# Side-chain swaps in a minibinder against mosquito twinfilin

How can a binder cover exposed hydrophobic side chains while accommodating the charged groups beside them? This site on the ADF-H domain of twinfilin, an actin-binding protein from Aedes aegypti, poses that problem: its methionines and isoleucines lie among arginines, acidic residues and stretches of loop.

Target sequence: GINCPISDPTSQALIDMRRGAYNYLQFRIDLEEEKIHVVNAANIDILKLPSQIPKDHARYHLYLFKHQHEGNHLDSVVFVYSMPGYTCSIRERMMYSSCKGPFSATIEKHGIEITKKIEIDNGEELTEEFIYEELH

Starting minibinder, 91 residues long: NLAEELTIKYYVNELEKAREELKKEFPKYSPKVDELVEEAIEWLIEFVERLFKENEDNLSEEKIKEIIEKVRSYTALAIYLIRDILKELAQ

Every structure and binding effect described here is computed, and none is measured. Each round makes one swap in the binder and compares it with the baseline, the best design up to that point.

## Round 1: p.Trp43Asp

Aspartate replaces Trp43, which sits on binder helix 2 and rests against target Met94. The swap is predicted to be very harmful. The binder can no longer be placed reliably on the target, probably because a carboxylate is costly to bury beside methionine. The starting design remains the baseline.

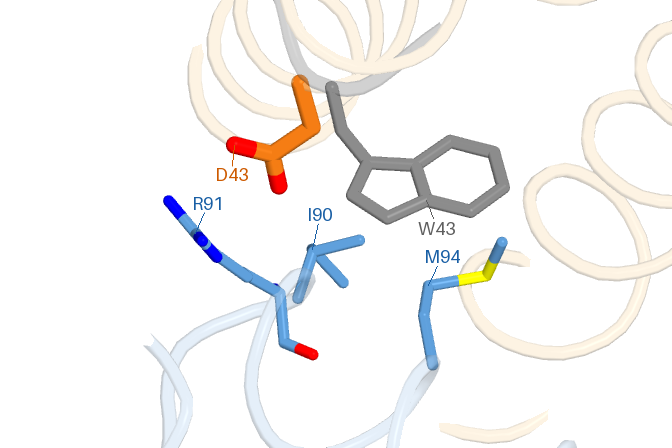
The p.Trp43Asp swap, with the old side chain in gray, the new one in orange, and target Ile90, Arg91 and Met94 in blue. Here and below, any dashes link polar atoms that lie close in one sampled model; the text counts only contacts that most of the models share.

## Round 2: p.Trp43Val

The same tryptophan over target Met94 now becomes valine. This is computed to be favorable and sets a new baseline. Val43 touches target Arg91 as well as Met94, and binder Glu42 gains a salt bridge to Arg91. A compact nonpolar side chain may let the helix settle more comfortably against the target.

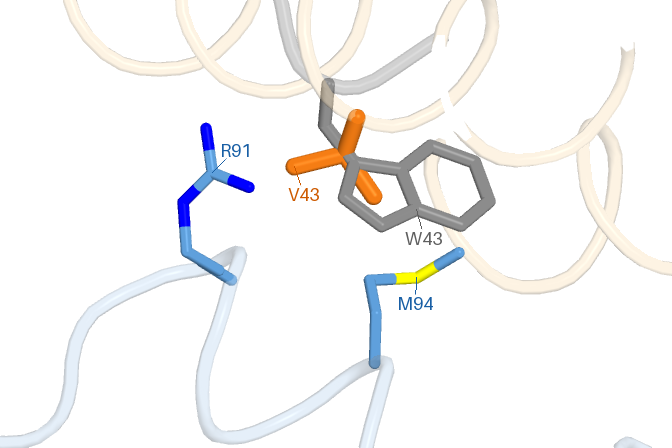
The p.Trp43Val swap beside target Arg91 and Met94.

## Round 3: p.Ala40Trp

Ala40, on binder helix 2, only grazes target Ile90 and is changed to tryptophan. The swap is expected to hurt badly and is dropped. No dependable bound arrangement emerges, which suggests that there is too little room here for an indole ring.

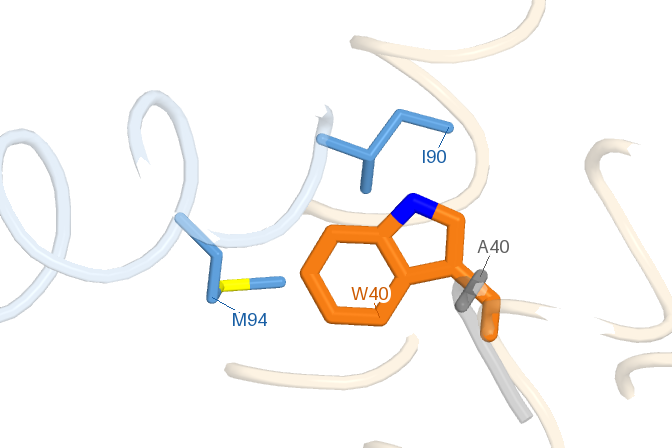
A close view of p.Ala40Trp with target Ile90 and Met94.

## Round 4: p.Leu81Phe

On binder helix 3, phenylalanine replaces Leu81, which lies against target Arg93 and Met94. The change is predicted to be harmless but brings no gain, so leucine stays. Phe81 keeps the same partners, while binder Tyr74 loses target Ile2 and binder Ile85 loses target Ile90. The ring seems to be accommodated by small shifts along the helix.

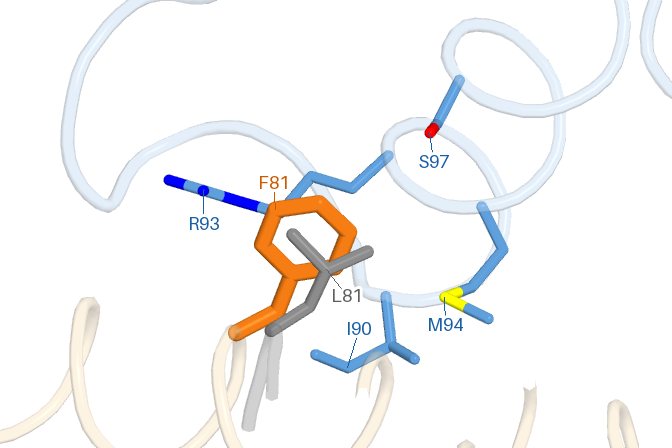
Target Ile90, Arg93, Met94 and Ser97 around p.Leu81Phe.

## Round 5: p.Leu81Ile

Isoleucine is tried in place of the same leucine, next to target Arg93 and Met94. The computed effect is neutral, and the baseline holds. Ile81 also reaches both residues, so this position apparently accepts several hydrophobic shapes.

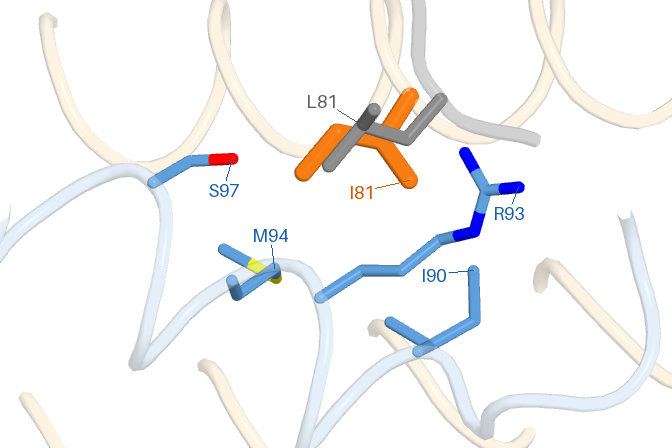
The p.Leu81Ile swap with target Ile90, Arg93, Met94 and Ser97.

## Round 6: p.Val43Leu

Binder Val43, in contact with target Arg91 and Met94, is lengthened to leucine. This is computed to be unfavorable, and valine is retained. Leu43 meets target Ile90 and Arg91 but leaves Met94, and binder Glu39 and Glu42 lose their polar links to Arg91. As with tryptophan, the extra bulk probably disturbs the seating of helix 2.

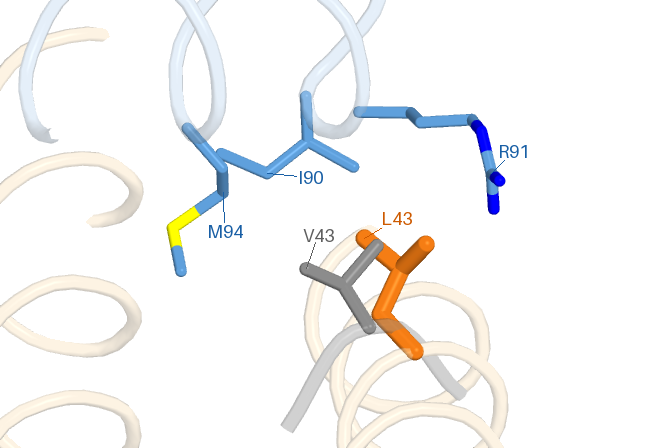
The p.Val43Leu swap near target Ile90, Arg91 and Met94.

## Round 7: p.Arg50Lys

Lysine replaces Arg50 of binder helix 2, which forms a salt bridge with target Glu34 and a hydrogen bond to the backbone of target Asn3. The swap is predicted to be slightly helpful and is carried forward. Lys50 gives up the hydrogen bond but lies against Glu34 and keeps the salt bridge, suggesting that the charge pair matters more.

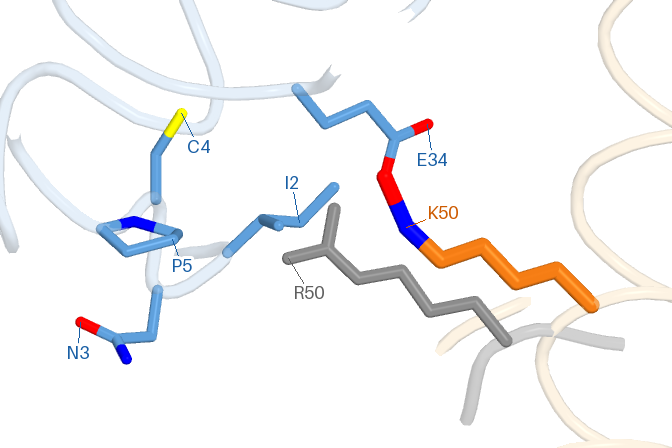
A close view of p.Arg50Lys with target residues including Ile2, Asn3 and Glu34.

## Round 8: p.Thr75Asn

Thr75, on binder helix 3, has no lasting contact with the target and becomes asparagine. This is expected neither to help nor to hurt, and it is not kept. Asn75 also stays clear of the target, which likely explains the indifference despite some added contacts elsewhere.

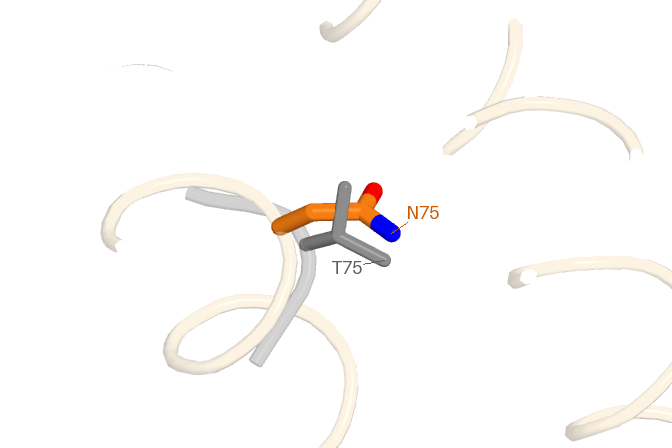
The p.Thr75Asn swap, with no target residue near enough to draw.

## Round 9: p.Glu39Leu

Leucine takes the place of Glu39 on binder helix 2, which touches target Ile90 and hydrogen-bonds to the backbone of target Arg91. The swap is computed to be strongly unfavorable and is discarded. The modelled complex loses any well-defined orientation. The carboxylate probably anchors the binder by accepting a hydrogen bond from a backbone amide, something a leucine side chain cannot do.

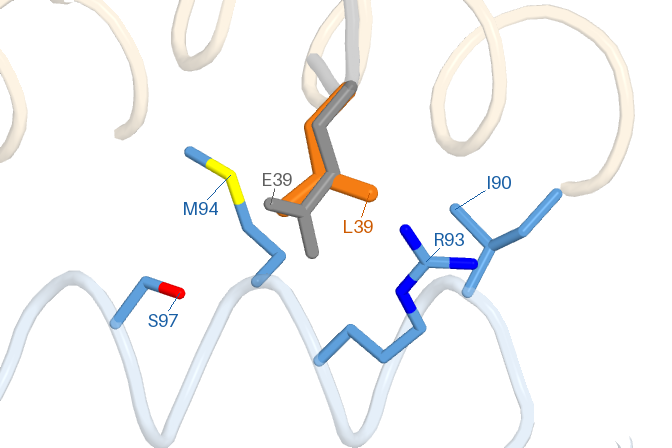
The p.Glu39Leu swap, with the old binder overlaid on the new pose, beside target Ile90, Arg93, Met94 and Ser97.

## Round 10: p.Glu88Lys

Glu88, near the end of binder helix 3, becomes lysine. On the target, the glutamate touches Gly85, hydrogen-bonds to the Tyr86 backbone and lies near Asp121. The reversal of charge is expected to help a little and joins the baseline. Lys88 forms a salt bridge with Asp121, so relief of the repulsion between acidic side chains is a plausible cause.

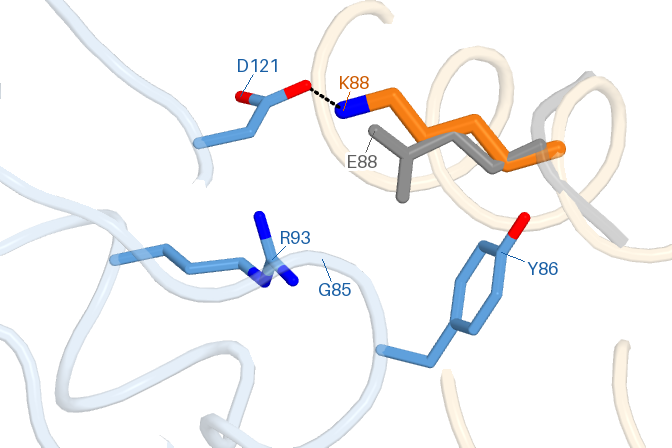
Target Gly85, Tyr86, Arg93 and Asp121 around p.Glu88Lys.

## Round 11: p.Lys88Val

Binder Lys88, paired with target Asp121, is changed to valine. The swap is predicted to be harmless, with no advantage, so lysine remains. Val88 trades the salt bridge for contact with target Tyr86. Since valine does about as well as lysine, the previous gain may owe more to removing a negative charge than to adding a positive one.

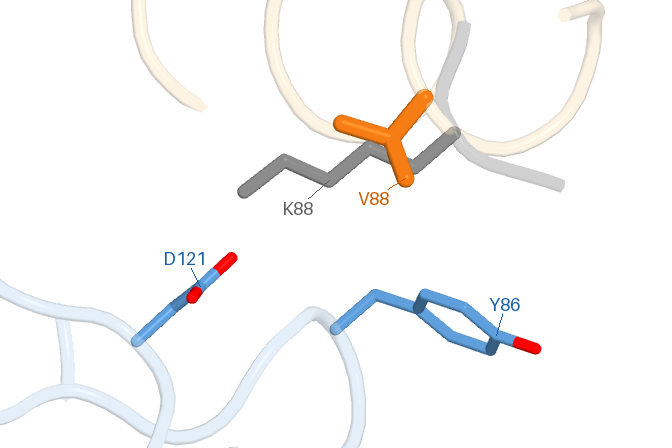
The p.Lys88Val swap beside target Tyr86 and Asp121.

## Round 12: p.Lys70Glu

Glutamate replaces Lys70, a residue of binder helix 3 with no persistent target contact. This is predicted to be helpful, and the variant becomes the baseline. Glu70 hydrogen-bonds to the backbone of target Gly1. An acid probably suits the amino end of the modelled chain better than a lysine does, though that end may differ in full-length twinfilin.

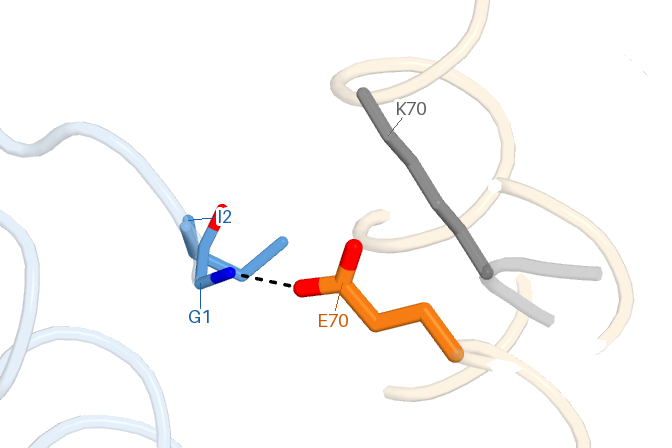
A close view of p.Lys70Glu with target Gly1 and Ile2.

## Round 13: p.Phe47Met

Phe47, on binder helix 2, contacts target Ile2, Met94, Met95 and Ser98 and is swapped for methionine. The change is expected to hurt and is not adopted. Met47 holds on to Ile2 and Met94 but misses Met95 and Ser98. A thin, flexible chain likely fills this space less well than a flat ring.

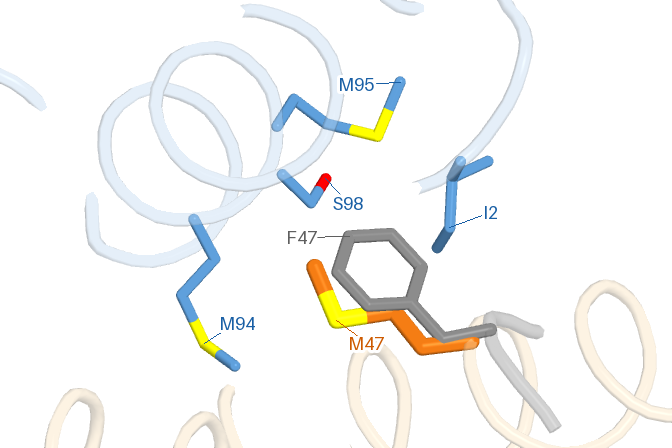
The p.Phe47Met swap among target Ile2, Met94, Met95 and Ser98.

## Round 14: p.Val43Asn

Asparagine replaces binder Val43, which sits against target Arg91 and Met94. The result is computed to be highly unfavorable, so valine stays. Asn43 touches only Arg91, and binder Glu46 loses its salt bridge to that residue. Asparagine is close to valine in size, which points to polarity as the problem and agrees with the aspartate result.

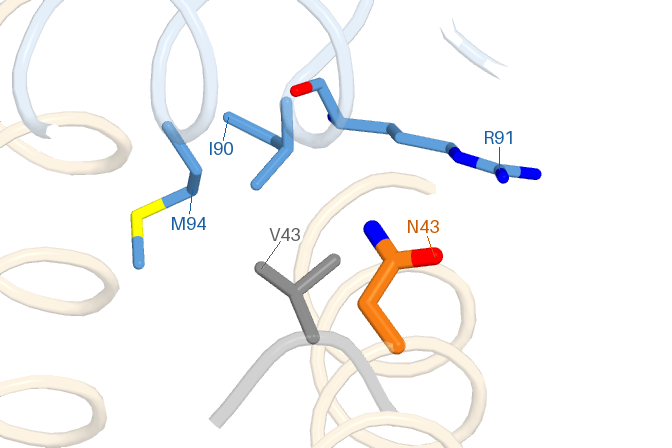
Target Ile90, Arg91 and Met94 around p.Val43Asn.

## Round 15: p.Lys50Tyr

Binder Lys50, the salt-bridge partner of target Glu34, becomes tyrosine. This swap is predicted to be very harmful and is rejected. Tyr50 reaches target Ile2 and hydrogen-bonds to the Asn3 backbone, but the salt bridge is gone. Arginine and lysine both appear to supply a charge that these new contacts cannot replace.

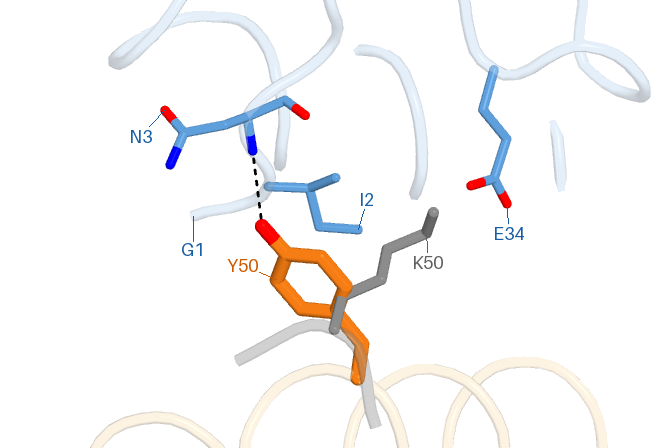
The p.Lys50Tyr swap with target Gly1, Ile2, Asn3 and Glu34.

## Round 16: p.Ala78Val

Valine replaces Ala78, where binder helix 3 meets target Met94. It is expected to hurt severely, and alanine is kept. Val78 still touches Met94, but binder Val43 no longer does. The added methyl groups may crowd the methionine and spoil its fit against the binder helices.

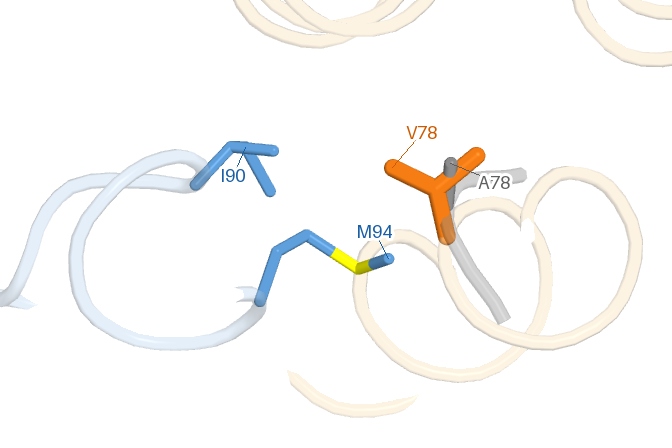
A close view of p.Ala78Val with target Ile90 and Met94.

## Round 17: p.Glu46Tyr

Glu46, on binder helix 2, pairs with target Arg91 while lying near the like charge of target Glu34. Swapping it for tyrosine is computed to make little difference, and the baseline is unchanged. Tyr46 leans on Glu34 and hydrogen-bonds to it. Losing an attraction and a repulsion together may roughly cancel out.

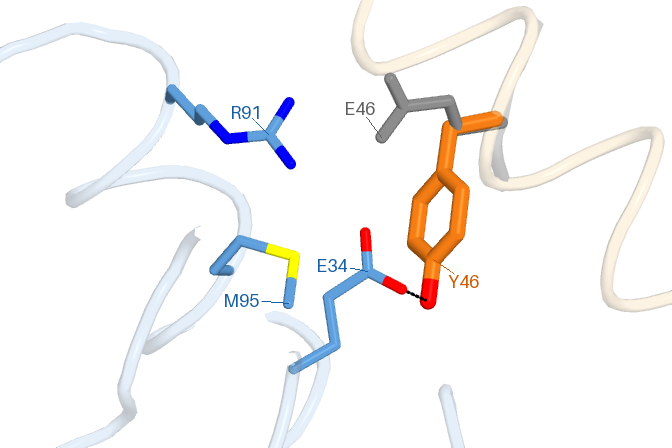
The p.Glu46Tyr swap near target Glu34, Arg91 and Met95.

## Round 18: p.Phe47Tyr

Tyrosine adds a hydroxyl to binder Phe47, the ring against target Ile2, Met94, Met95 and Ser98. The swap is predicted to be harmless but no improvement, so phenylalanine stays. Tyr47 retains only Ile2, while binder Tyr74 and Leu77 pick up Met94. These neighbors may compensate, although the contacts alone do not explain why tyrosine fares better than methionine.

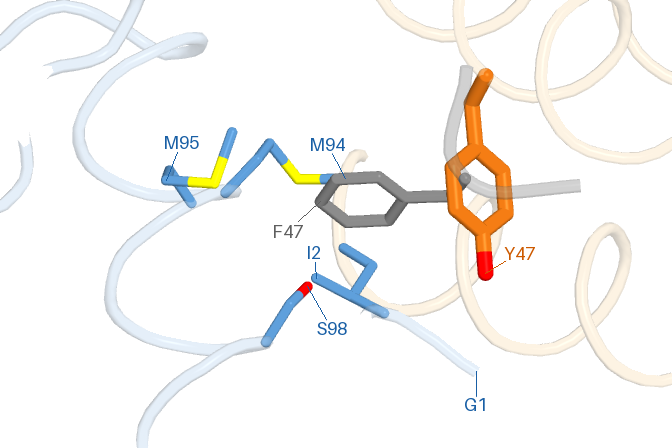
Target Gly1, Ile2, Met94, Met95 and Ser98 around p.Phe47Tyr.

## The resulting design: p.Trp43Val/p.Arg50Lys/p.Lys70Glu/p.Glu88Lys

The best design overall is the baseline set in round 12. Its predicted binding is far better than that of the start, and its interface is modelled with confidence.

Final sequence: NLAEELTIKYYVNELEKAREELKKEFPKYSPKVDELVEEAIEVLIEFVEKLFKENEDNLSEEKIKEIIEEVRSYTALAIYLIRDILKKLAQ

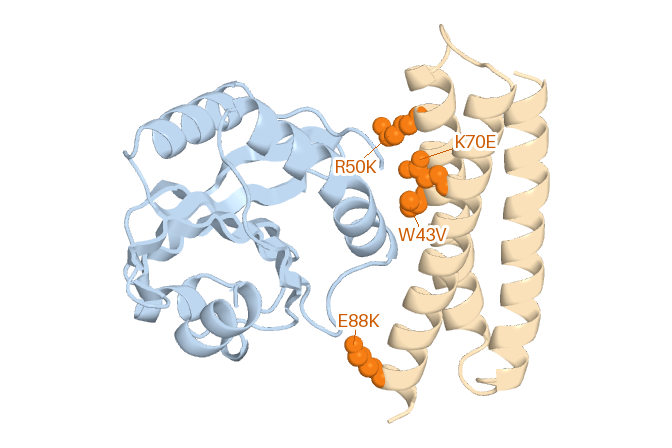
The whole final complex, with the target in pale blue, the binder in pale orange and the side chains that differ from the start as orange spheres.

## What this target wants from a binder

The predictions favor a closely fitted nonpolar center around target Met94. The binder supplies it with a compact valine at 43, an aromatic ring at 47 and alanine at 78. Binder Leu36, Ile82 and Ile85 cover target Ile90, though no swap tests them, and position 81 accepts leucine, isoleucine or phenylalanine.

Around that center, the models favor specific polar partners: glutamate at binder position 39 for the target Arg91 backbone, a positive charge at 50 for target Glu34, and glutamate at 70 for target Gly1. Position 88 does slightly better without an acid. Its salt bridge to target Asp121 is absent from the final model and looks dispensable. Binder positions 46 and 75 tolerate the alternatives tried.

The changes to avoid, by these predictions, are polar or larger side chains at 43, a bulky ring at 40, extra volume at 78, loss of the ring at 47, and uncharged replacements at 39 or 50.